Researcher: The target is a Nif11 family protein from an unclassified Sphingomonas: MSLANALRFLEQLERDSVLRSELAQLAGTTDLSRVAGFASDHGFPCVAPELRQAWRKRRMLQAAVEHAARIQANKPIA

The starting binder is a nanobody, numbered sequentially along its chain: QVQLVESGGGLVQAGGSLRLSCAASGSLPIIFESGWYRQAPGKQRELVAAIDDEGSLTYADSVKGRFTLSRDNAKNTVYLQMNSLKPEDTAVYYCNVETVRSYWGQGTQVTVSS

In silico complex, binder last:
Amino acid sequence: MSLANALRFLEQLERDSVLRSELAQLAGTTDLSRVAGFASDHGFPCVAPELRQAWRKRRMLQAAVEHAARIQANKPIA
Amino acid sequence: QVQLVESGGGLVQAGGSLRLSCAASGSLPIIFESGWYRQAPGKQRELVAAIDDEGSLTYADSVKGRFTLSRDNAKNTVYLQMNSLKPEDTAVYYCNVETVRSYWGQGTQVTVSS
């Protein structure tokens, strides 16, 4: 179980619509412990705190990428 | 396919109250955070209130003490109680649900007249 497995699971969820649909059919999708069980059964052993931490890291990275893109878009055209 | 359905917006006098609600139609795979953002004309969209999977609440400083976010997990619904409304609260209010993807409602207009 690790934060790295949680990160890999969230990456797979983002790009795999079938996996997202399978997870959405589970009751208690707001219960991260059940979600971690689903992730572990799919080859991503992790626990609920690791899923939460992984999501926070992805959110922070996405915010940094969006900021960098805004800076690049505002550069003068040479 | 998941849709977020917002309701409760409208026109109200300054000092009045409104209650916004947002319900998900369909099943969401995972919910890390739910809440409300708002956007006034000519301004950037800003966070108003959010609640995470542990129930921890975050409010914008401009709404603290006046707005209350709550969640009904059984209905996958979030509510924003807006009291002591001011003209500067006038905006389109958007429901937001954060999974591995961001889901947004279509927006509901709130107009506060002086």

Modeller: All structures and changes in binding here are predicted, not measured.

Researcher: In the binder's CDR1, L28 makes a backbone hydrogen bond to target T29, and I31 rests against target T30. Does L28G+I31F push predicted affinity up or down?

Modeller: Down, so the starting design remains the incumbent. Both new residues only graze the target, and binder S27 and V100 lose contact with target A24 and E14. Glycine may loosen the loop, or phenylalanine may fit poorly.

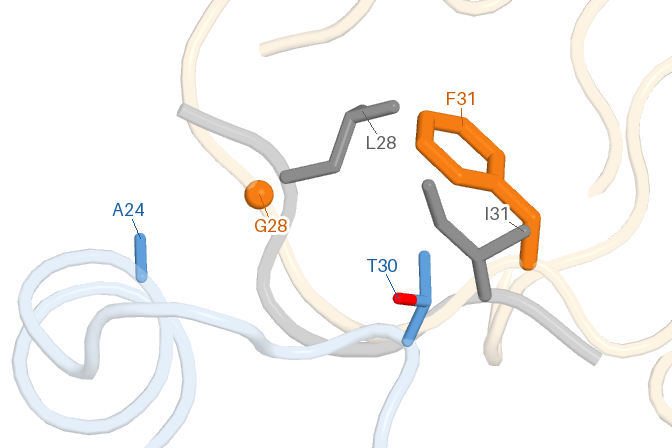
L28G+I31F near target A24 and T30, with old side chains gray, new ones orange and target residues blue. In every panel, a dashed line is a polar contact in that particular model; only those that persist from model to model count as bonds in the text.

Researcher: Binder I30 lies against target L32 and V35. Is I30V+I31F predicted to improve on the incumbent?

Modeller: No, it is a step backward. The shorter V30 keeps target V35 but loses L32, while F31 rests on target T30. Both candidates so far carry I31F, which casts suspicion on the ring without isolating it.

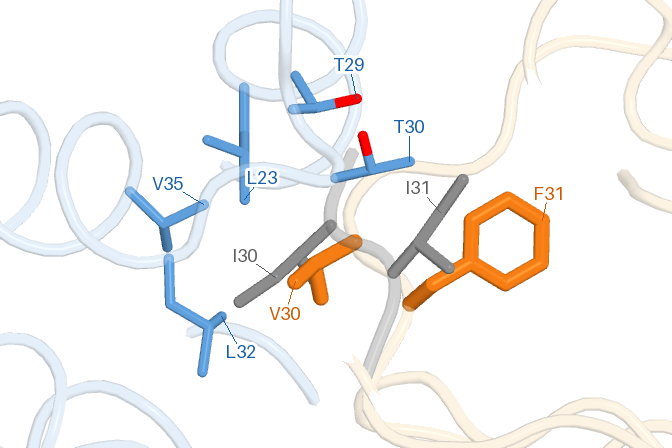
I30V+I31F beside target T30, L32 and V35.

Researcher: In CDR2, binder E54 forms a salt bridge with target R52. What's the binding outcome of I30V+E54D?

Modeller: No meaningful predicted shift, so the incumbent stays. V30 touches target L23 and V35. The shorter D54 loses the bridge, but binder D52 gains one to target R56, which may compensate. That new bridge also appears in both earlier candidates, so it guarantees no gain.

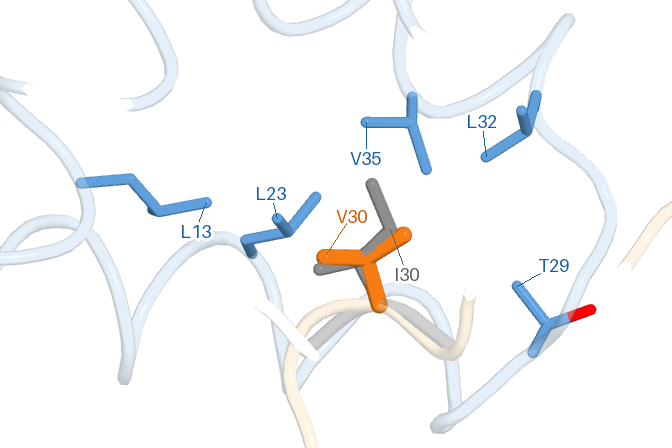
I30V among target L23, L32 and V35.

Researcher: Binder P29 sits against target R20 and L23. Tell me whether P29L+E54Y binds better or worse than the incumbent.

Modeller: Worse, by prediction, and the binder's placement is too uncertain to read contacts. Leucine might crowd that spot, and tyrosine lacks the charge that paired with target R52.

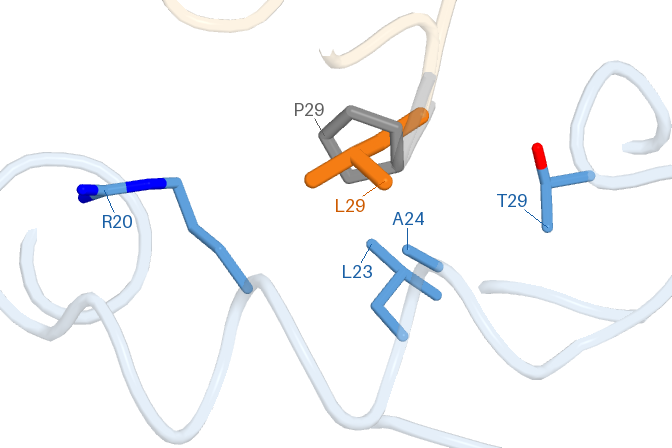
P29L near target R20, L23 and A24.

Researcher: Binder F32 nestles among target L10, L32, L51, R52 and W55. In CDR3, R101 hydrogen-bonds to the backbone of target E14, close to the like-charged R20. What happens with F32S+R101G?

Modeller: Predicted binding gets far weaker, with no reliable arrangement of the complex. Serine probably leaves a largely hydrophobic pocket empty, though losing the arginine may also matter.

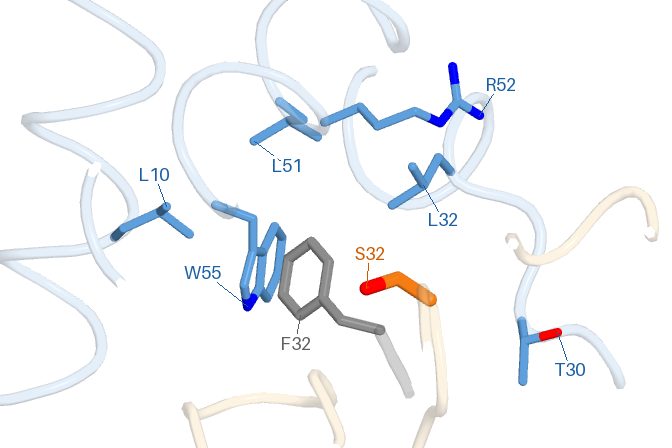
F32S among target L10, L32, L51, R52 and W55.

Researcher: At those same binder positions, does F32N+R101Y move affinity up or down?

Modeller: Far down in the prediction, again without a trustworthy structure. Polar asparagine is a poor chemical match for leucines and tryptophan. Removing F32 is the likely shared problem, but position 101 changes both times too.

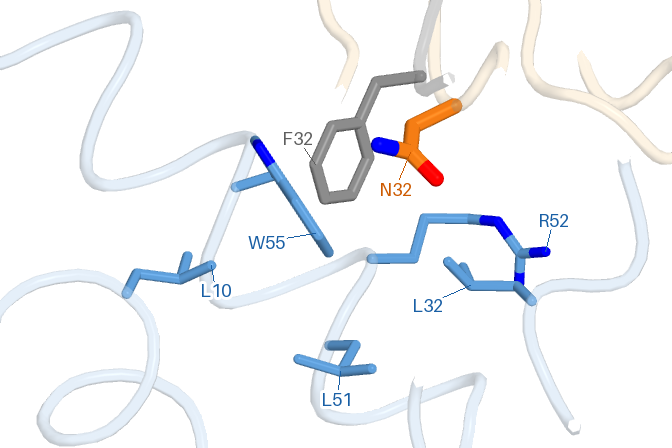
F32N beside target L10, L32, L51 and W55.

Researcher: Back in CDR1, P29 touches target R20 and L23, and I30 touches target L32 and V35. Is P29A+I30V an improvement?

Modeller: Yes, a predicted improvement, and it becomes the incumbent. A29 keeps proline's partners and V30 settles against target L23 and V35. Some contacts disappear, including binder L28's hydrogen bond to target T29, while binder I31 now bonds to T29, backbone to backbone. Smaller side chains may let the loop seat differently, though neither substitution is tested alone.

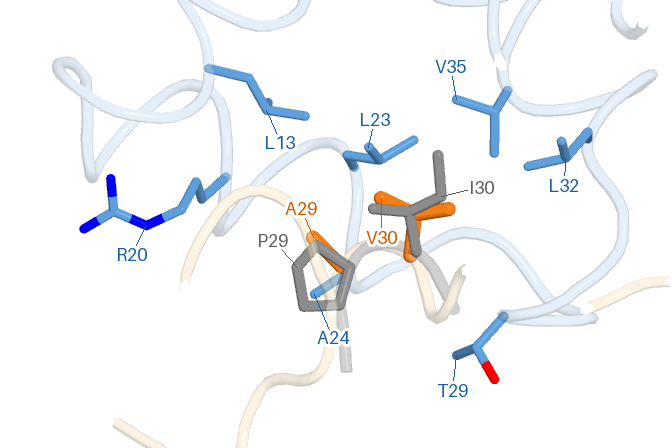
P29A+I30V near target R20, L23, L32 and V35.

Researcher: With V30 against target L23 and V35, and I31 touching target T30 as well as bonding to T29, what's the outcome of V30W+I31Y?

Modeller: A large predicted reduction. W30 additionally reaches target L13, but Y31 has no lasting contact, and binder A29 comes away from target R20 and L23. The bulky rings seem to displace the loop.

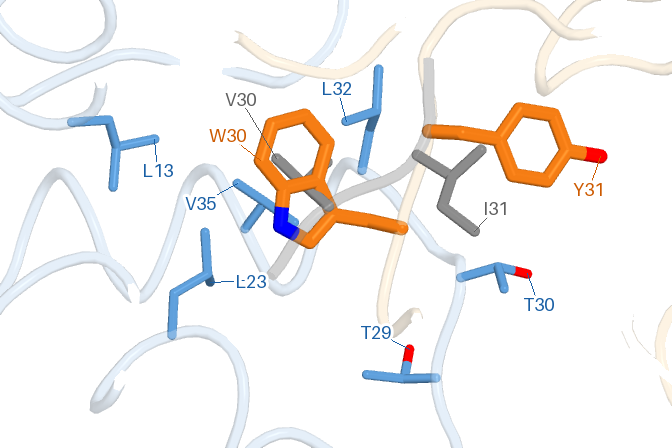
V30W+I31Y near target L13, L23, T29, T30 and V35.

Researcher: F32 now contacts target L10, L32 and W55, and E54 still pairs with target R52. Does F32G+E54H leave binding better or worse?

Modeller: Far worse is the prediction, and no dependable binding mode emerges. Glycine offers the pocket no side chain, and histidine cannot supply glutamate's negative charge; either loss could contribute.

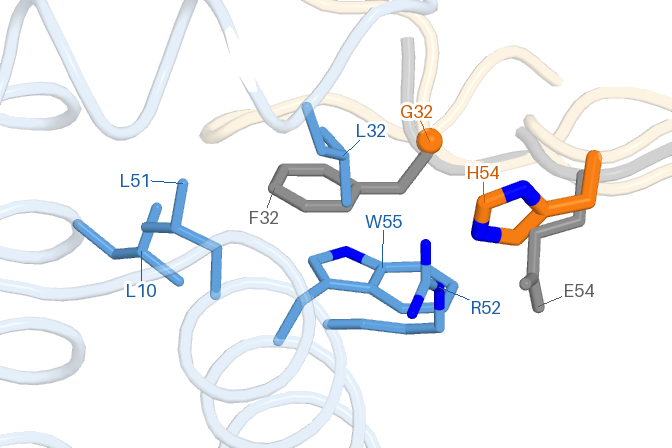
F32G+E54H, laid onto the earlier design's pose, near target L10, L32, R52 and W55.

Researcher: Binder D53 touches target T30 and L32 and forms a salt bridge with R52. R101 bonds to target E14's backbone and lies against R20. What happens with D53A+R101H?

Modeller: Predicted binding improves, and both substitutions carry forward. A53 gives up the bridge but keeps target T30 and L32, while H101 rests on target E14 and R20. Alanine may suit the neighbouring leucine better, and mostly neutral histidine should ease repulsion from R20. Their shares cannot be separated.

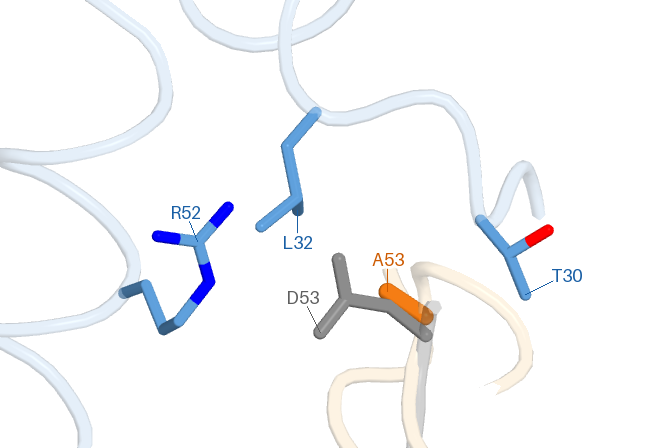
D53A beside target T30, L32 and R52.

Researcher: Binder T99 makes a backbone hydrogen bond to target W55, which also lines F32's pocket. Does F32H+T99I send affinity up or down?

Modeller: Sharply down, as modelled, with the binder's position unresolved. Histidine keeps a ring but may be too polar for the pocket. Isoleucine could also disturb CDR3.

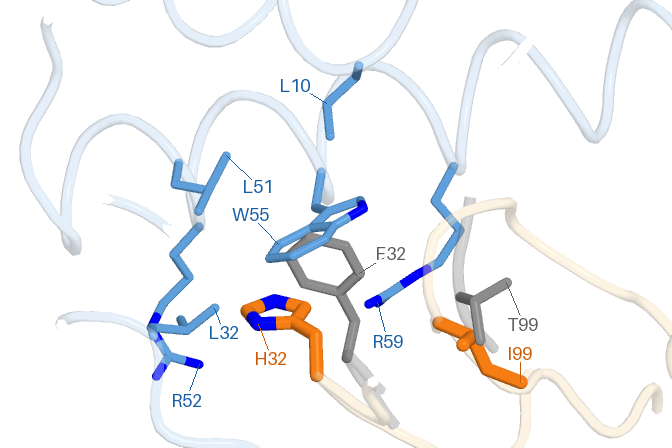
F32H+T99I near target L10, L32, W55 and R59.

Researcher: Binder E33 touches target W55 and pairs with R59, while E54 pairs with target R52. Does E33D+E54N improve on the incumbent?

Modeller: No, it is a predicted setback. D33 keeps both interactions, whereas N54 makes a hydrogen bond in place of the salt bridge. The lost charge is a plausible cause, though the shorter side chain at 33 may contribute.

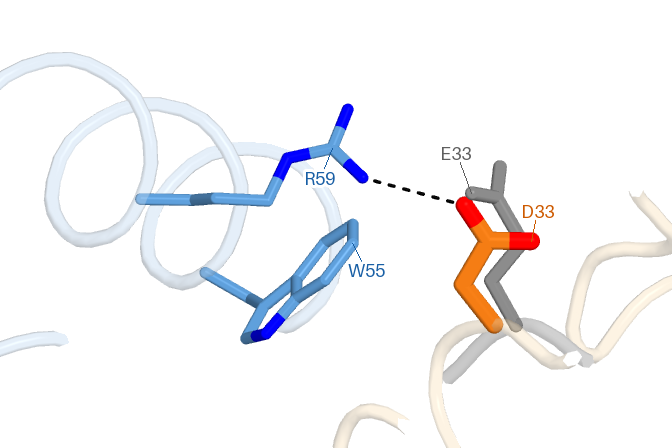
E33D beside target W55 and R59.

Researcher: Binder E98, like F32, leans on target W55. What's the outcome of F32Y+E98H?

Modeller: A steep drop in predicted binding, with no credible complex to inspect. Tyrosine's hydroxyl may be hard to bury among leucines, and E98H removes a negative charge near target R59.

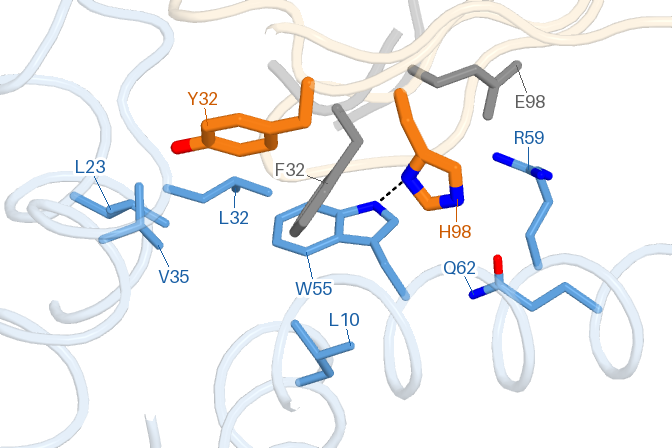
F32Y+E98H near target L10, L32, W55 and R59.

Researcher: Binder L28 now only brushes target A24 and G28, while V100 fits against target L10, L13 and E14. Is L28S+V100L better or worse?

Modeller: Much worse, in the prediction. S28 finds no stable partner and L100 loses target E14. Binder A29 also loses target L23, I31 its backbone bond, and F32 target L10. The longer leucine may prop the binder away, or serine may unsettle CDR1.

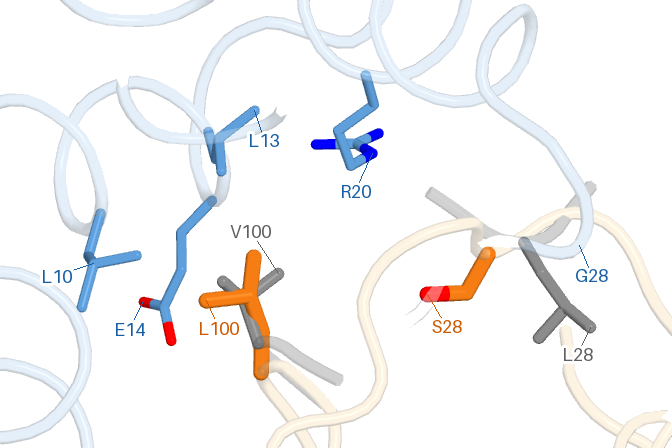
L28S+V100L near target L10, L13, E14 and G28.

Researcher: Binder D52 has no consistent target contact, and L28 only that glancing one. What happens with L28I+D52T?

Modeller: Binding is predicted to improve, making this the incumbent. I28 rests on target T29, and T52 just grazes target R52. Binder F32 gains a backbone hydrogen bond to R52 and framework N76 bonds to T29, while E54 keeps its salt bridge but loses close packing. These beta-branched residues may steady the loops, though the credit cannot be divided.

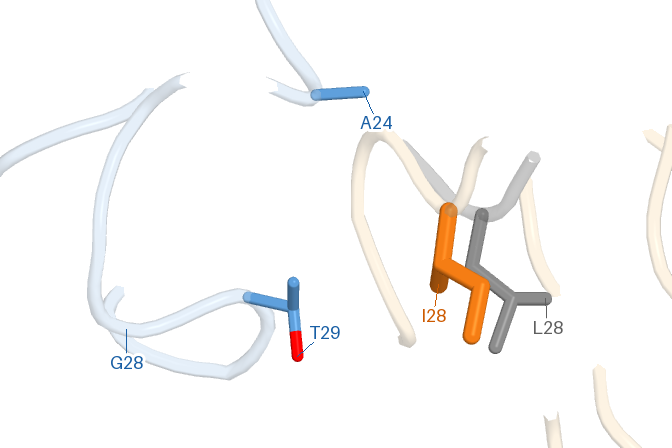
L28I beside target A24, G28 and T29.

Researcher: Alongside that backbone bond, F32 touches target L10, L32, L51 and W55, and E33 touches W55. Does F32G+E33D push affinity up or down?

Modeller: A long way down, by prediction, and the docking is uncertain. D33 kept its contacts earlier, so the emptied pocket is the stronger suspect.

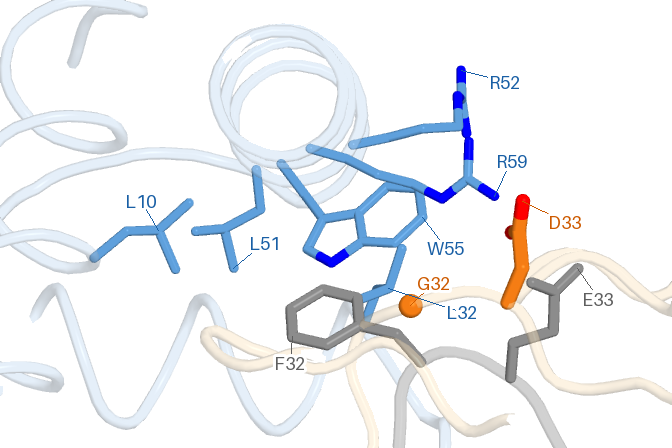
F32G+E33D near target L10, L32, L51, W55 and R59.

Researcher: Binder A53 lies against target T30 and L32, and E54 bridges to target R52. Is A53P+E54L an improvement?

Modeller: No, predicted binding slips back. P53 keeps alanine's partners, but L54 hardly reaches R52, and binder F32 loses its backbone bond to that arginine. The missing salt bridge probably matters, and proline may also strain the loop.

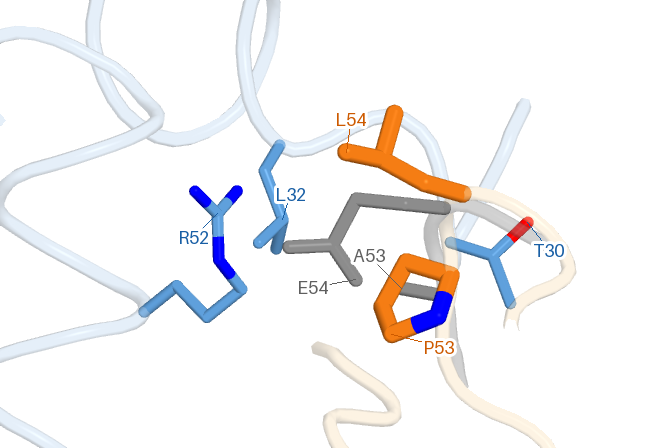
A53P+E54L beside target T30, L32 and R52.

Researcher: Which design comes out best overall?

Modeller: The one carrying L28I+P29A+I30V+D52T+D53A+R101H. It is predicted to bind far better than the start, with a confidently modelled interface: QVQLVESGGGLVQAGGSLRLSCAASGSIAVIFESGWYRQAPGKQRELVAAITAEGSLTYADSVKGRFTLSRDNAKNTVYLQMNSLKPEDTAVYYCNVETVHSYWGQGTQVTVSS

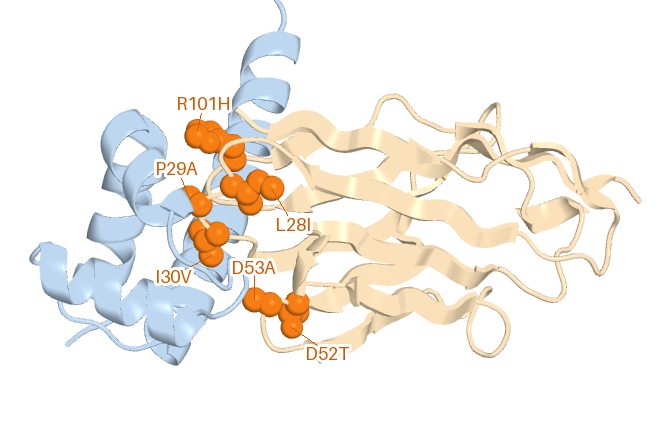
The whole final complex, with the target pale blue, the binder pale orange and side chains that differ from the start as orange spheres.

Researcher: What does this target want from a binder?

Modeller: The predictions favor phenylalanine at binder position 32, filling the hydrophobic pocket of target L10, L32, L51 and W55. Every candidate replacing it fares far worse, although each carries another substitution too. Around it they favor compact nonpolar residues: A29 and V30 against target L23, A53 against target L32, and V100 against target L10 and L13.

At the target's T29 and T30 loop, they favor I28 and I31, supported by hydrogen bonds from I31's backbone and framework N73 and N76. Binder E33, E98 and T99 engage target W55. Glutamates at 54 and 98 complement target R52 and R59, while the best design has neutral threonine at 52 and histidine at 101, beside target R20.

The predictions argue against small or polar replacements for F32, aromatic rings at 30 or 31, glycine or serine at 28, leucine at 29 or 100, and losing the negative charge at 54. Because all substitutions come in pairs, each of these preferences remains an inference.